Student: The target is a co-chaperone DjlA N-terminal domain-containing protein from Planctomycetia: MNANELLLTIRRLRPNYCESELLRLALLVSFQLPHTPVSDDQDLDRLCQEVSWQLSAACDQHAAVAEEIDQLAAESATEYQAEHLWTLVRALKVQSQLLNFYLGPDELTV

The starting binder is a nanobody: QVQLVETGGGLVQPGGSLRLSCTASGFILAEYVETWYRQAPGKQRELVAVIYHSRDSENYTDSVRGRFTISRDNTKNMVYLQMNSLKPEDTAVYYCNVYFLASWGQGTQVTVSS

Folding the sequences together gives this model.
Amino acid sequence: MNANELLLTIRRLRPNYCESELLRLALLVSFQLPHTPVSDDQDLDRLCQEVSWQLSAACDQHAAVAEEIDQLAAESATEYQAEHLWTLVRALKVQSQLLNFYLGPDELTV
Amino acid sequence: QVQLVETGGGLVQPGGSLRLSCTASGFILAEYVETWYRQAPGKQRELVAVIYHSRDSENYTDSVRGRFTISRDNTKNMVYLQMNSLKPEDTAVYYCNVYFLASWGQGTQVTVSS
């Protein structure tokens, strides 16, 4: 399935999406296609739903990490502990993993 | 040291129930979006359920909606997947994950025999 065929099919499956929403969904779905068998429109519709949920989860995780960092900053004003470092390390790993979701597979890594 | 461990799988008859557990050590699980995935033999790993942090809500794939419930127990640092009305098609290895973990655990096997 080429990019034009993918976009047209997704537009049919999601007729209420605006152009930017369709393009974003098509791009994210395209990252999954090498690893996910898609034989018909029902398979593609399921993949679109999963990718949409993954995007919603990513947005929620960014908000959760931001809340954790804000709380850490308030606590660190008076004392510092080793677990504060691990919170920052986990936050960085979350951002790195989410960036891979937005940019696609690690084939760009040398 | 930081890890997630899946438990609670087993052999069950169609129509039966199981509760899977995702246990975290080394971090607070409630601060993260948690997902359950499953992988049947010869198939791709598929998303089953998501529990959000900021929205206090959940999502499920259509094939399990109404039968499975994802929930948290913050006092025990655990997330659960309650699976009711099990079908042979639910047979798979089930995995839990959070974003910052780069690898999958061993999972827990669920077998629904007809």
């Amino acid at each position: 399935m080429n990019a034009n065929e993918l976009l047209l099919t997704i537009r049919r499956l999601r007729p209420n999406y605006c152009e930017s929403e369709l393009l974003r969904l098509a791009l994210l779905v395209s990252f999954q296609l090498p690893h996910t068998p898609v034989s018909d429109d029902q398979d593609l519709d399921r993949l679109c739903q999963e990718v949409s949920w993954q995007l919603s989860a990513a947005c929620d995780q960014h908000a959760a990490v931001a809340e954790e960092i804000d709380q850490l900053a308030a606590e660190s004003a008076t004392e510092y502990q080793a677990e504060h470092l691990w919170t920052l390390v986990r936050a960085l790993k979350v951002q790195s993993q989410l960036l891979n979701f937005y940019l696609g597979p690690d084939e760009l890594t040398v | 040291q930081v890890q997630l461990v899946e438990t609670g799988g087993g052999l069950v008859q169609p129509g039966g129930s199981l509760r899977l557990s995702c246990t975290a050590s080394g971090f607070i699980l409630a601060e993260y979006v948690e997902t359950w995935y499953r992988q049947a033999p010869g198939k791709q790993r598929e998303l089953v359920a998501v529990i959000y942090h900021s929205r206090d809500s959940e999502n499920y794939t259509d094939s399990v909606r109404g039968r499975f419930t994802i929930s948290r127990d913050n006092t025990k640092n655990m997330v659960y997947l309650q699976m009711n009305s099990l079908k042979p098609e639910d047979t798979a290895v089930y995995y839990c994950n959070v974003y910052f973990l780069a690898s999958w655990g061993q999972g827990t096997q669920v077998t629904v025999s007809s």

Where do they meet?

Tutor: Mostly along target helices. The binder's CDR2 lies against target W53, A57, D60 and A64, while CDR1 and CDR3 reach target Q61, R90, V94 and Q97. All structures and outcomes here are predictions, untested by experiment.

Student: What about Y to F at position 52 with L to V at position 101?

Tutor: The variant ties with the start, which remains the incumbent. In CDR2, F52 keeps the packing against target S56, A57 and D60, suggesting the hydroxyl is dispensable. In CDR3, V101 loses a backbone hydrogen bond to target Q97.

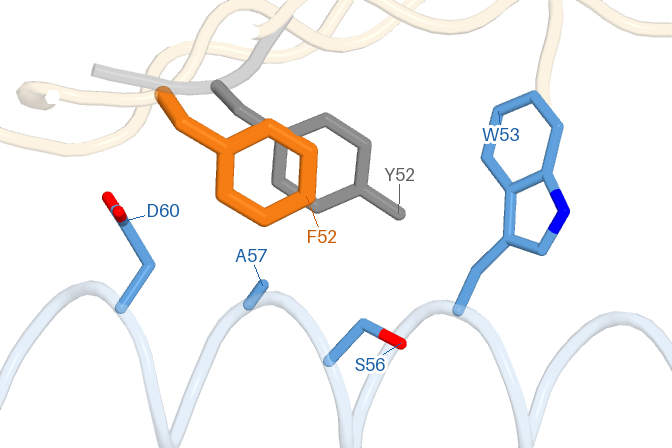
Y to F at position 52, old side chain gray and new orange, with target W53, S56, A57 and D60 in blue. These views use one predicted model apiece and draw its polar contacts as dashes; a bond that most other predictions lack is treated as absent in the text.

Student: And H to V at position 53?

Tutor: It outperforms in silico and becomes the incumbent. Binder V53 still contacts target D60 and A64, while the hydrogen bond to target E67 passes to binder S54. Binder R55 gains a salt bridge with D60. The compact valine may let CDR2 settle better.

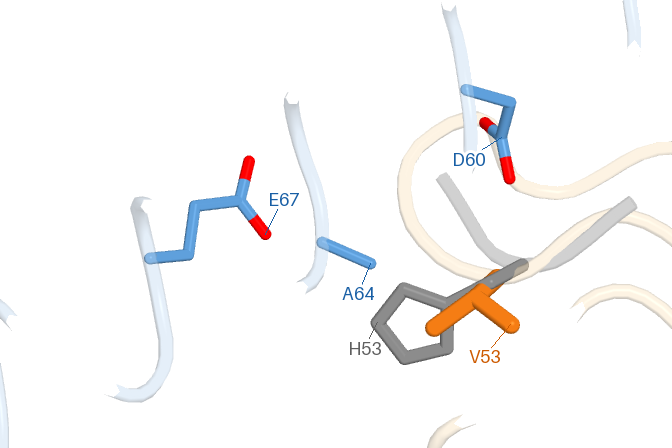
H to V at position 53, beside target D60, A64 and E67.

Student: Y to F at position 52 with Y to H at position 99?

Tutor: Level, so the incumbent stays. Binder F52 packs as before. In CDR3, H99 keeps a hydrogen bond to target Q54's backbone but trades contacts with A58, Q97 and L98 for packing against Q54 and A57.

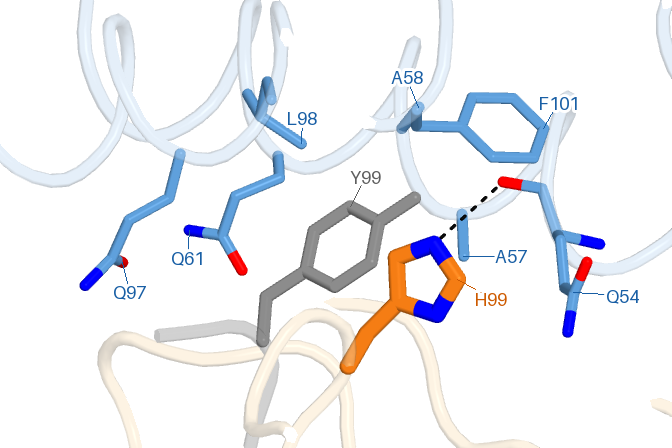
Y to H at position 99, near target Q54, A57, A58 and L98.

Student: F to S at position 100 with L to M at position 101?

Tutor: A draw, and neither is kept. Binder S100 loses the ring's contact with target V94, while binder M101 adds a backbone hydrogen bond to target Q97, possibly compensating.

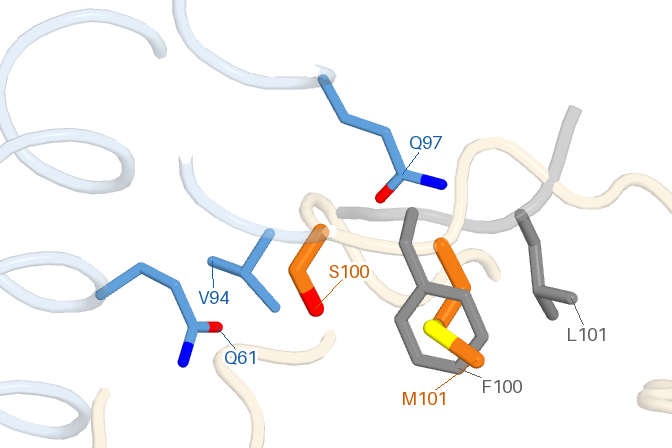
F to S at position 100 and L to M at position 101, by target V94 and Q97.

Student: Y to R at position 32 with Y to M at position 99?

Tutor: This pair comes out ahead in the prediction and is kept. In CDR1, R32 hydrogen-bonds to target Q61 and Q97, where tyrosine engaged R90. Binder M99 rests against target Q54 and A57, and binder F100 moves from target V94 to A57, A58 and F101, a nonpolar patch suited to its ring. Either mutation could be responsible.

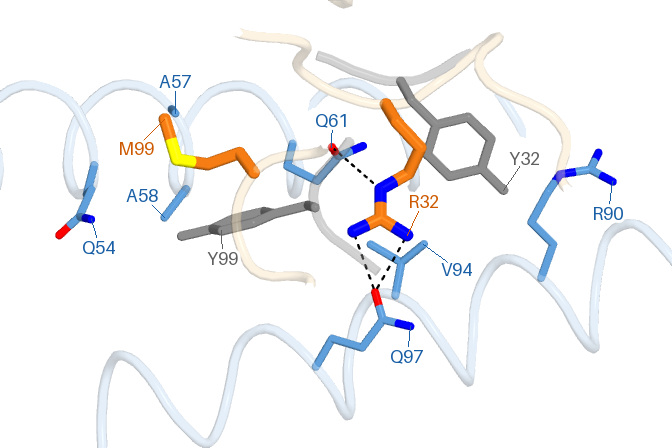
Y to R at position 32 and Y to M at position 99, among target Q54, A57, Q61 and Q97.

Student: How does F to V at position 100 fare?

Tutor: It underperforms in silico. Valine retains target A57 and L98 but loses Q54, A58 and F101, and binder R32 loses its hydrogen bonds. This new location apparently needs a larger side chain.

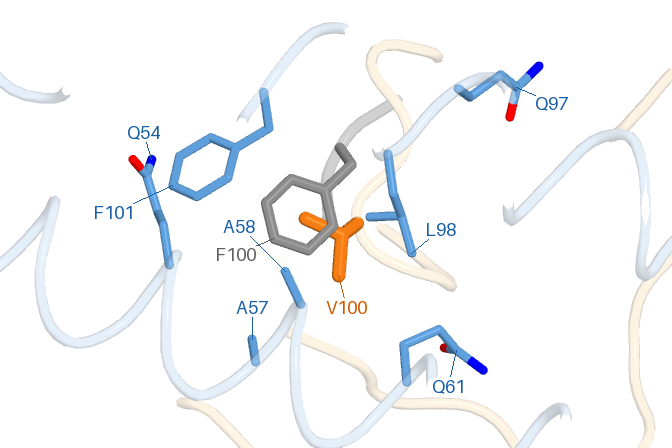
F to V at position 100, facing target A57, A58, L98 and F101.

Student: V to S at position 33 with S to R at position 54?

Tutor: The prediction puts it ahead, making it the incumbent. Binder R54 replaces a hydrogen bond to target E67 with a salt bridge and packing. Binder S33 only grazes target A57, D60 and Q61, where valine packed. Charge pairing may help, but the mutations share the credit.

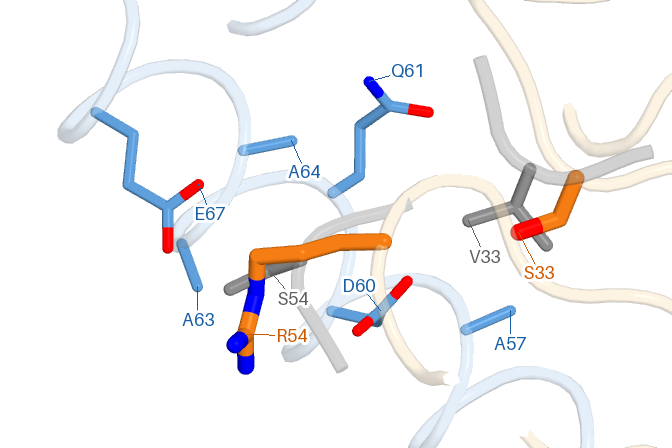
V to S at position 33 and S to R at position 54, with target D60, Q61 and E67.

Student: L to I at position 101?

Tutor: No real change, so leucine stays. Isoleucine sits against target Q97, which leucine only brushes, evidently to little effect.

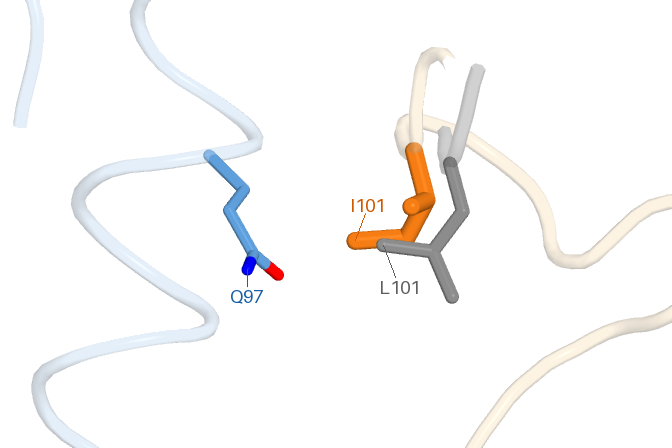
L to I at position 101, beside target Q97.

Student: F to L at position 100 with L to A at position 101?

Tutor: That variant comes out behind in the prediction. Binder L100 keeps target L98 and F101 and gains Q54, but leaves A57 and A58. Binder A101 makes no lasting contact. Losing the flat ring is a plausible cause, though not isolated here.

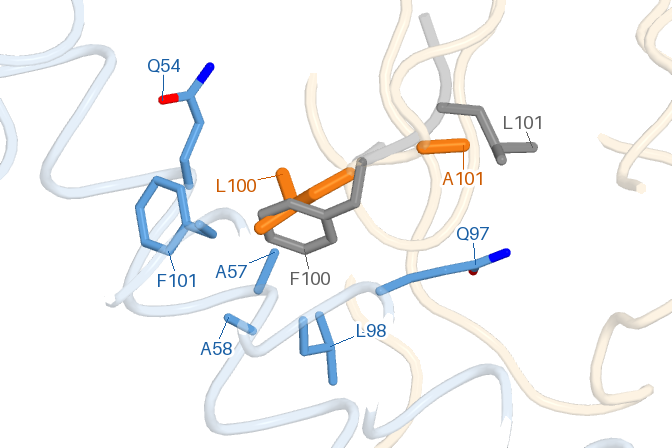
F to L at position 100 and L to A at position 101, near target A57, A58, Q97 and F101.

Student: S to I at position 33 with V to T at position 53?

Tutor: It underperforms heavily in silico. Binder I33 touches target A57, but binder T53 loses valine's hold on target D60, Q61 and A64. A hydroxyl replacing a methyl, or the added bulk at 33, may displace CDR2.

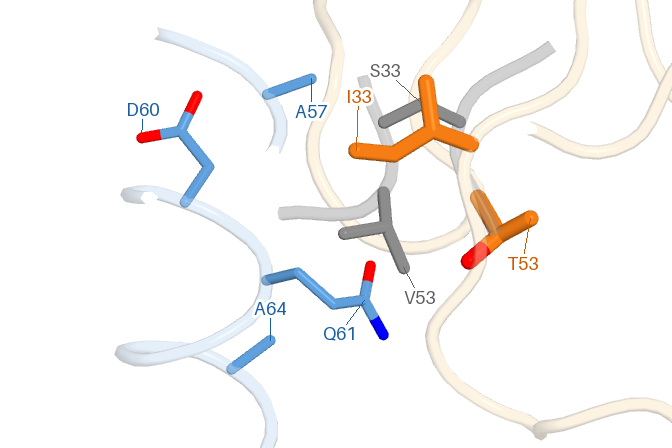
S to I at position 33 and V to T at position 53, with target A57, D60, Q61 and A64.

Student: What about R to M at position 54?

Tutor: It matches the incumbent, which stays. Methionine loses the salt bridge to target E67 but keeps the backbone bond to D60 and packing against A63 and A64. The charge therefore seems optional.

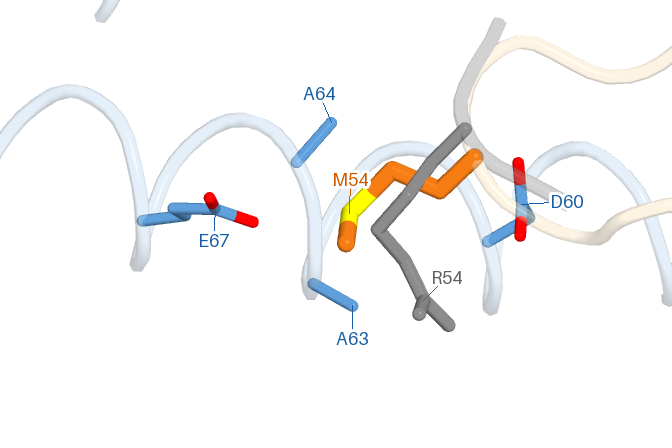
R to M at position 54, along target D60, A63, A64 and E67.

Student: E to Y at position 31 with Y to E at position 52?

Tutor: The pair falls behind in the prediction. In CDR1, Y31 loses the salt bridge to target R90. Binder E52 hydrogen-bonds to target S56 but brings negative charge near D60. Either change could hurt.

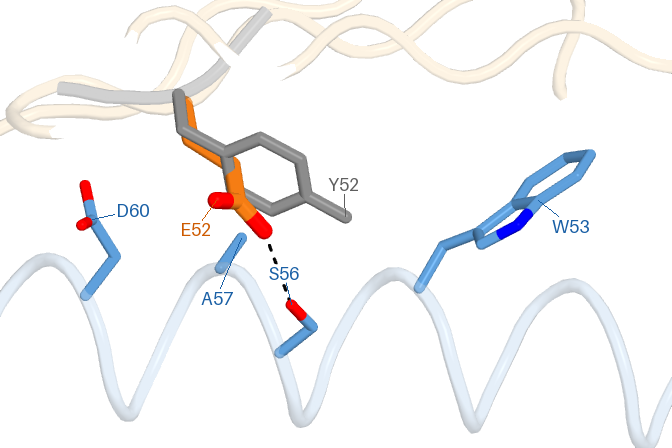
Y to E at position 52, by target S56, A57 and D60.

Student: V to A at position 53?

Tutor: Alanine underperforms in silico. It keeps the backbone bond to target D60 but appears too short to pack against D60, Q61 and A64. Binder E31 also loses its salt bridge.

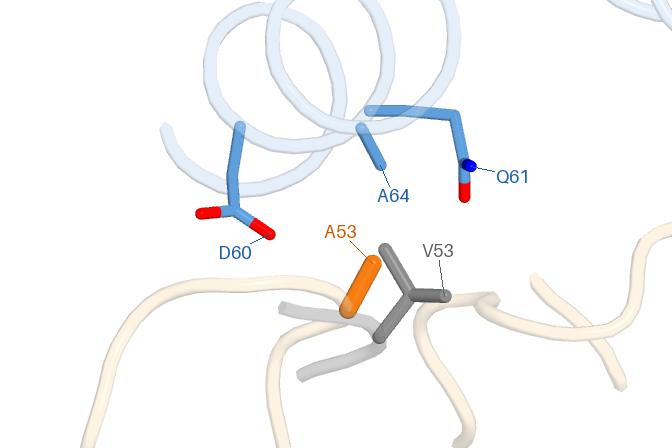
V to A at position 53, facing target D60, Q61 and A64.

Student: And E to T at position 31 together with V to A at position 53?

Tutor: They finish about even with the incumbent and are not kept. Binder A53 again sheds packing, and binder T31 lacks the salt bridge to target R90. Binder S33 gains a backbone bond to target Q61, but the contacts don't clearly explain the recovery.

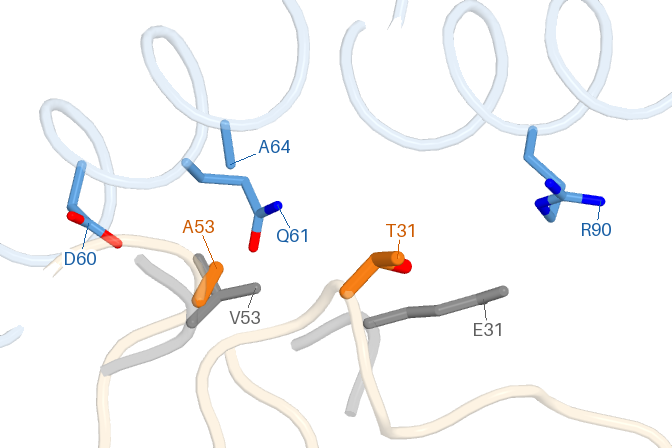
E to T at position 31 and V to A at position 53, with target D60, Q61, A64 and R90.

Student: V to D at position 53?

Tutor: This comes out far behind in the prediction. Valine's packing disappears, and a carboxylate sits beside target D60, probably repelling it. Binder R55 also loses its backbone bond to that residue.

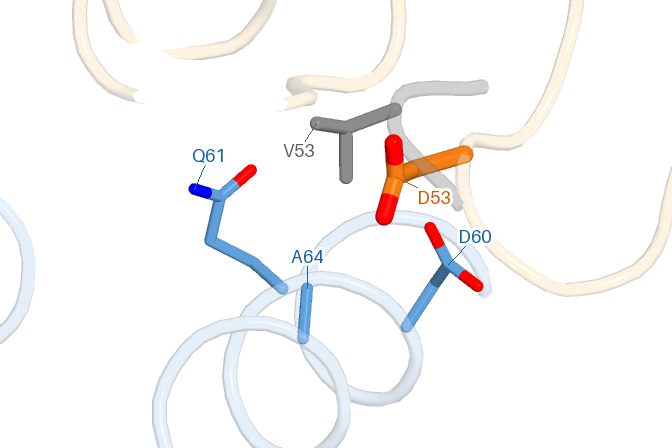
V to D at position 53, near target D60, Q61 and A64.

Student: L to T at position 101?

Tutor: Threonine outperforms in silico and joins the incumbent. Like leucine, it hardly meets target Q97. The benefit may be indirect, since binder I28 now packs against target R90, and binder F100 against Q97.

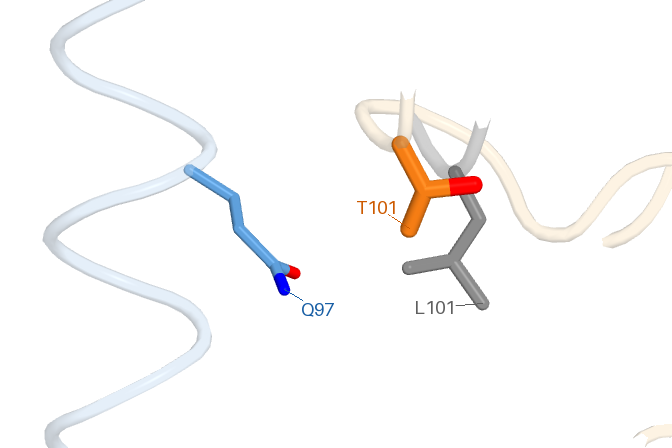
L to T at position 101, next to target Q97.

Student: N to F at position 59?

Tutor: It underperforms by a wide margin in silico. This CDR2 position still contacts target W53, but binder V50 loses W53 and binder Y52 loses target S56. The bulky ring may crowd its neighbors off the helix.

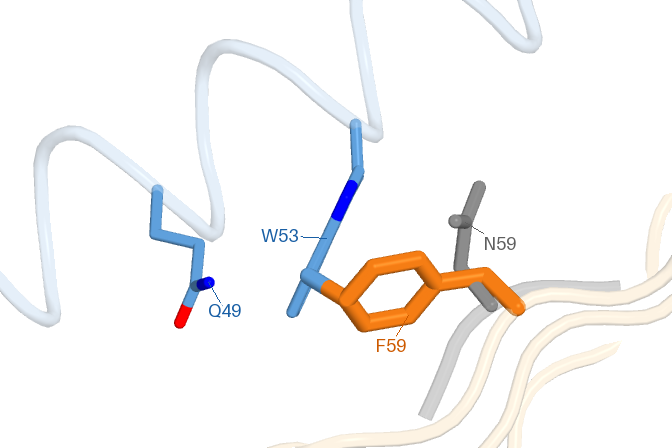
N to F at position 59, beside target Q49 and W53.

Student: R to Y at position 32?

Tutor: The reversion comes out behind in the prediction. Tyrosine keeps the packing against target V94 but loses the hydrogen bond to Q97, suggesting arginine's long polar reach contributes in its own right.

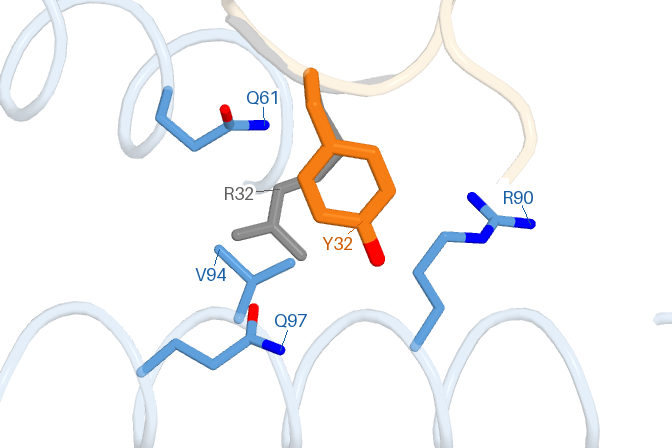
R to Y at position 32, among target Q61, R90, V94 and Q97.

Student: Which design leads overall?

Tutor: The one carrying R32, S33, V53, R54, M99 and T101, far ahead of the start and with a confidently predicted interface: QVQLVETGGGLVQPGGSLRLSCTASGFILAERSETWYRQAPGKQRELVAVIYVRRDSENYTDSVRGRFTISRDNTKNMVYLQMNSLKPEDTAVYYCNVMFTASWGQGTQVTVSS

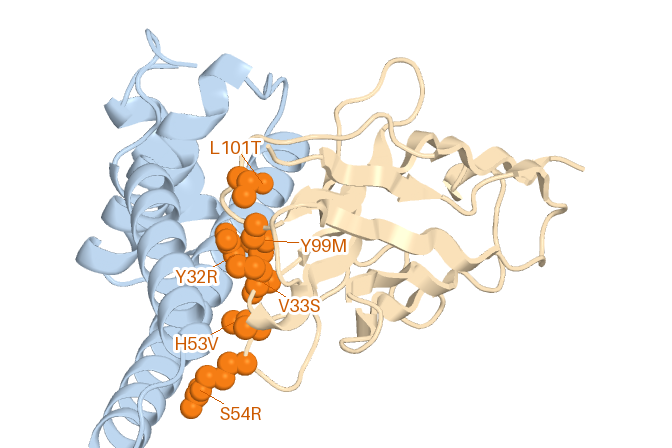
The final complex, target pale blue and binder pale orange, with mutated side chains as orange spheres.

Student: So what does this target want from a binder?

Tutor: In CDR2, the predictions favor compact, nonpolar V53 against target D60, Q61 and A64, with backbone bonds from binder positions 53 to 55 anchoring D60. Position 54 accepts long arginine or methionine, and position 52 suits an aromatic ring.

In the other loops, they favor binder R32 reaching target Q97, and binder F100, alongside M99, covering target A57, A58, L98 and F101. Small, polar threonine is preferred at binder position 101 despite little contact.

They disfavor acidic side chains near target D60, especially at binder position 53, a bulky ring at 59, and shrinking F100 once it occupies its nonpolar patch.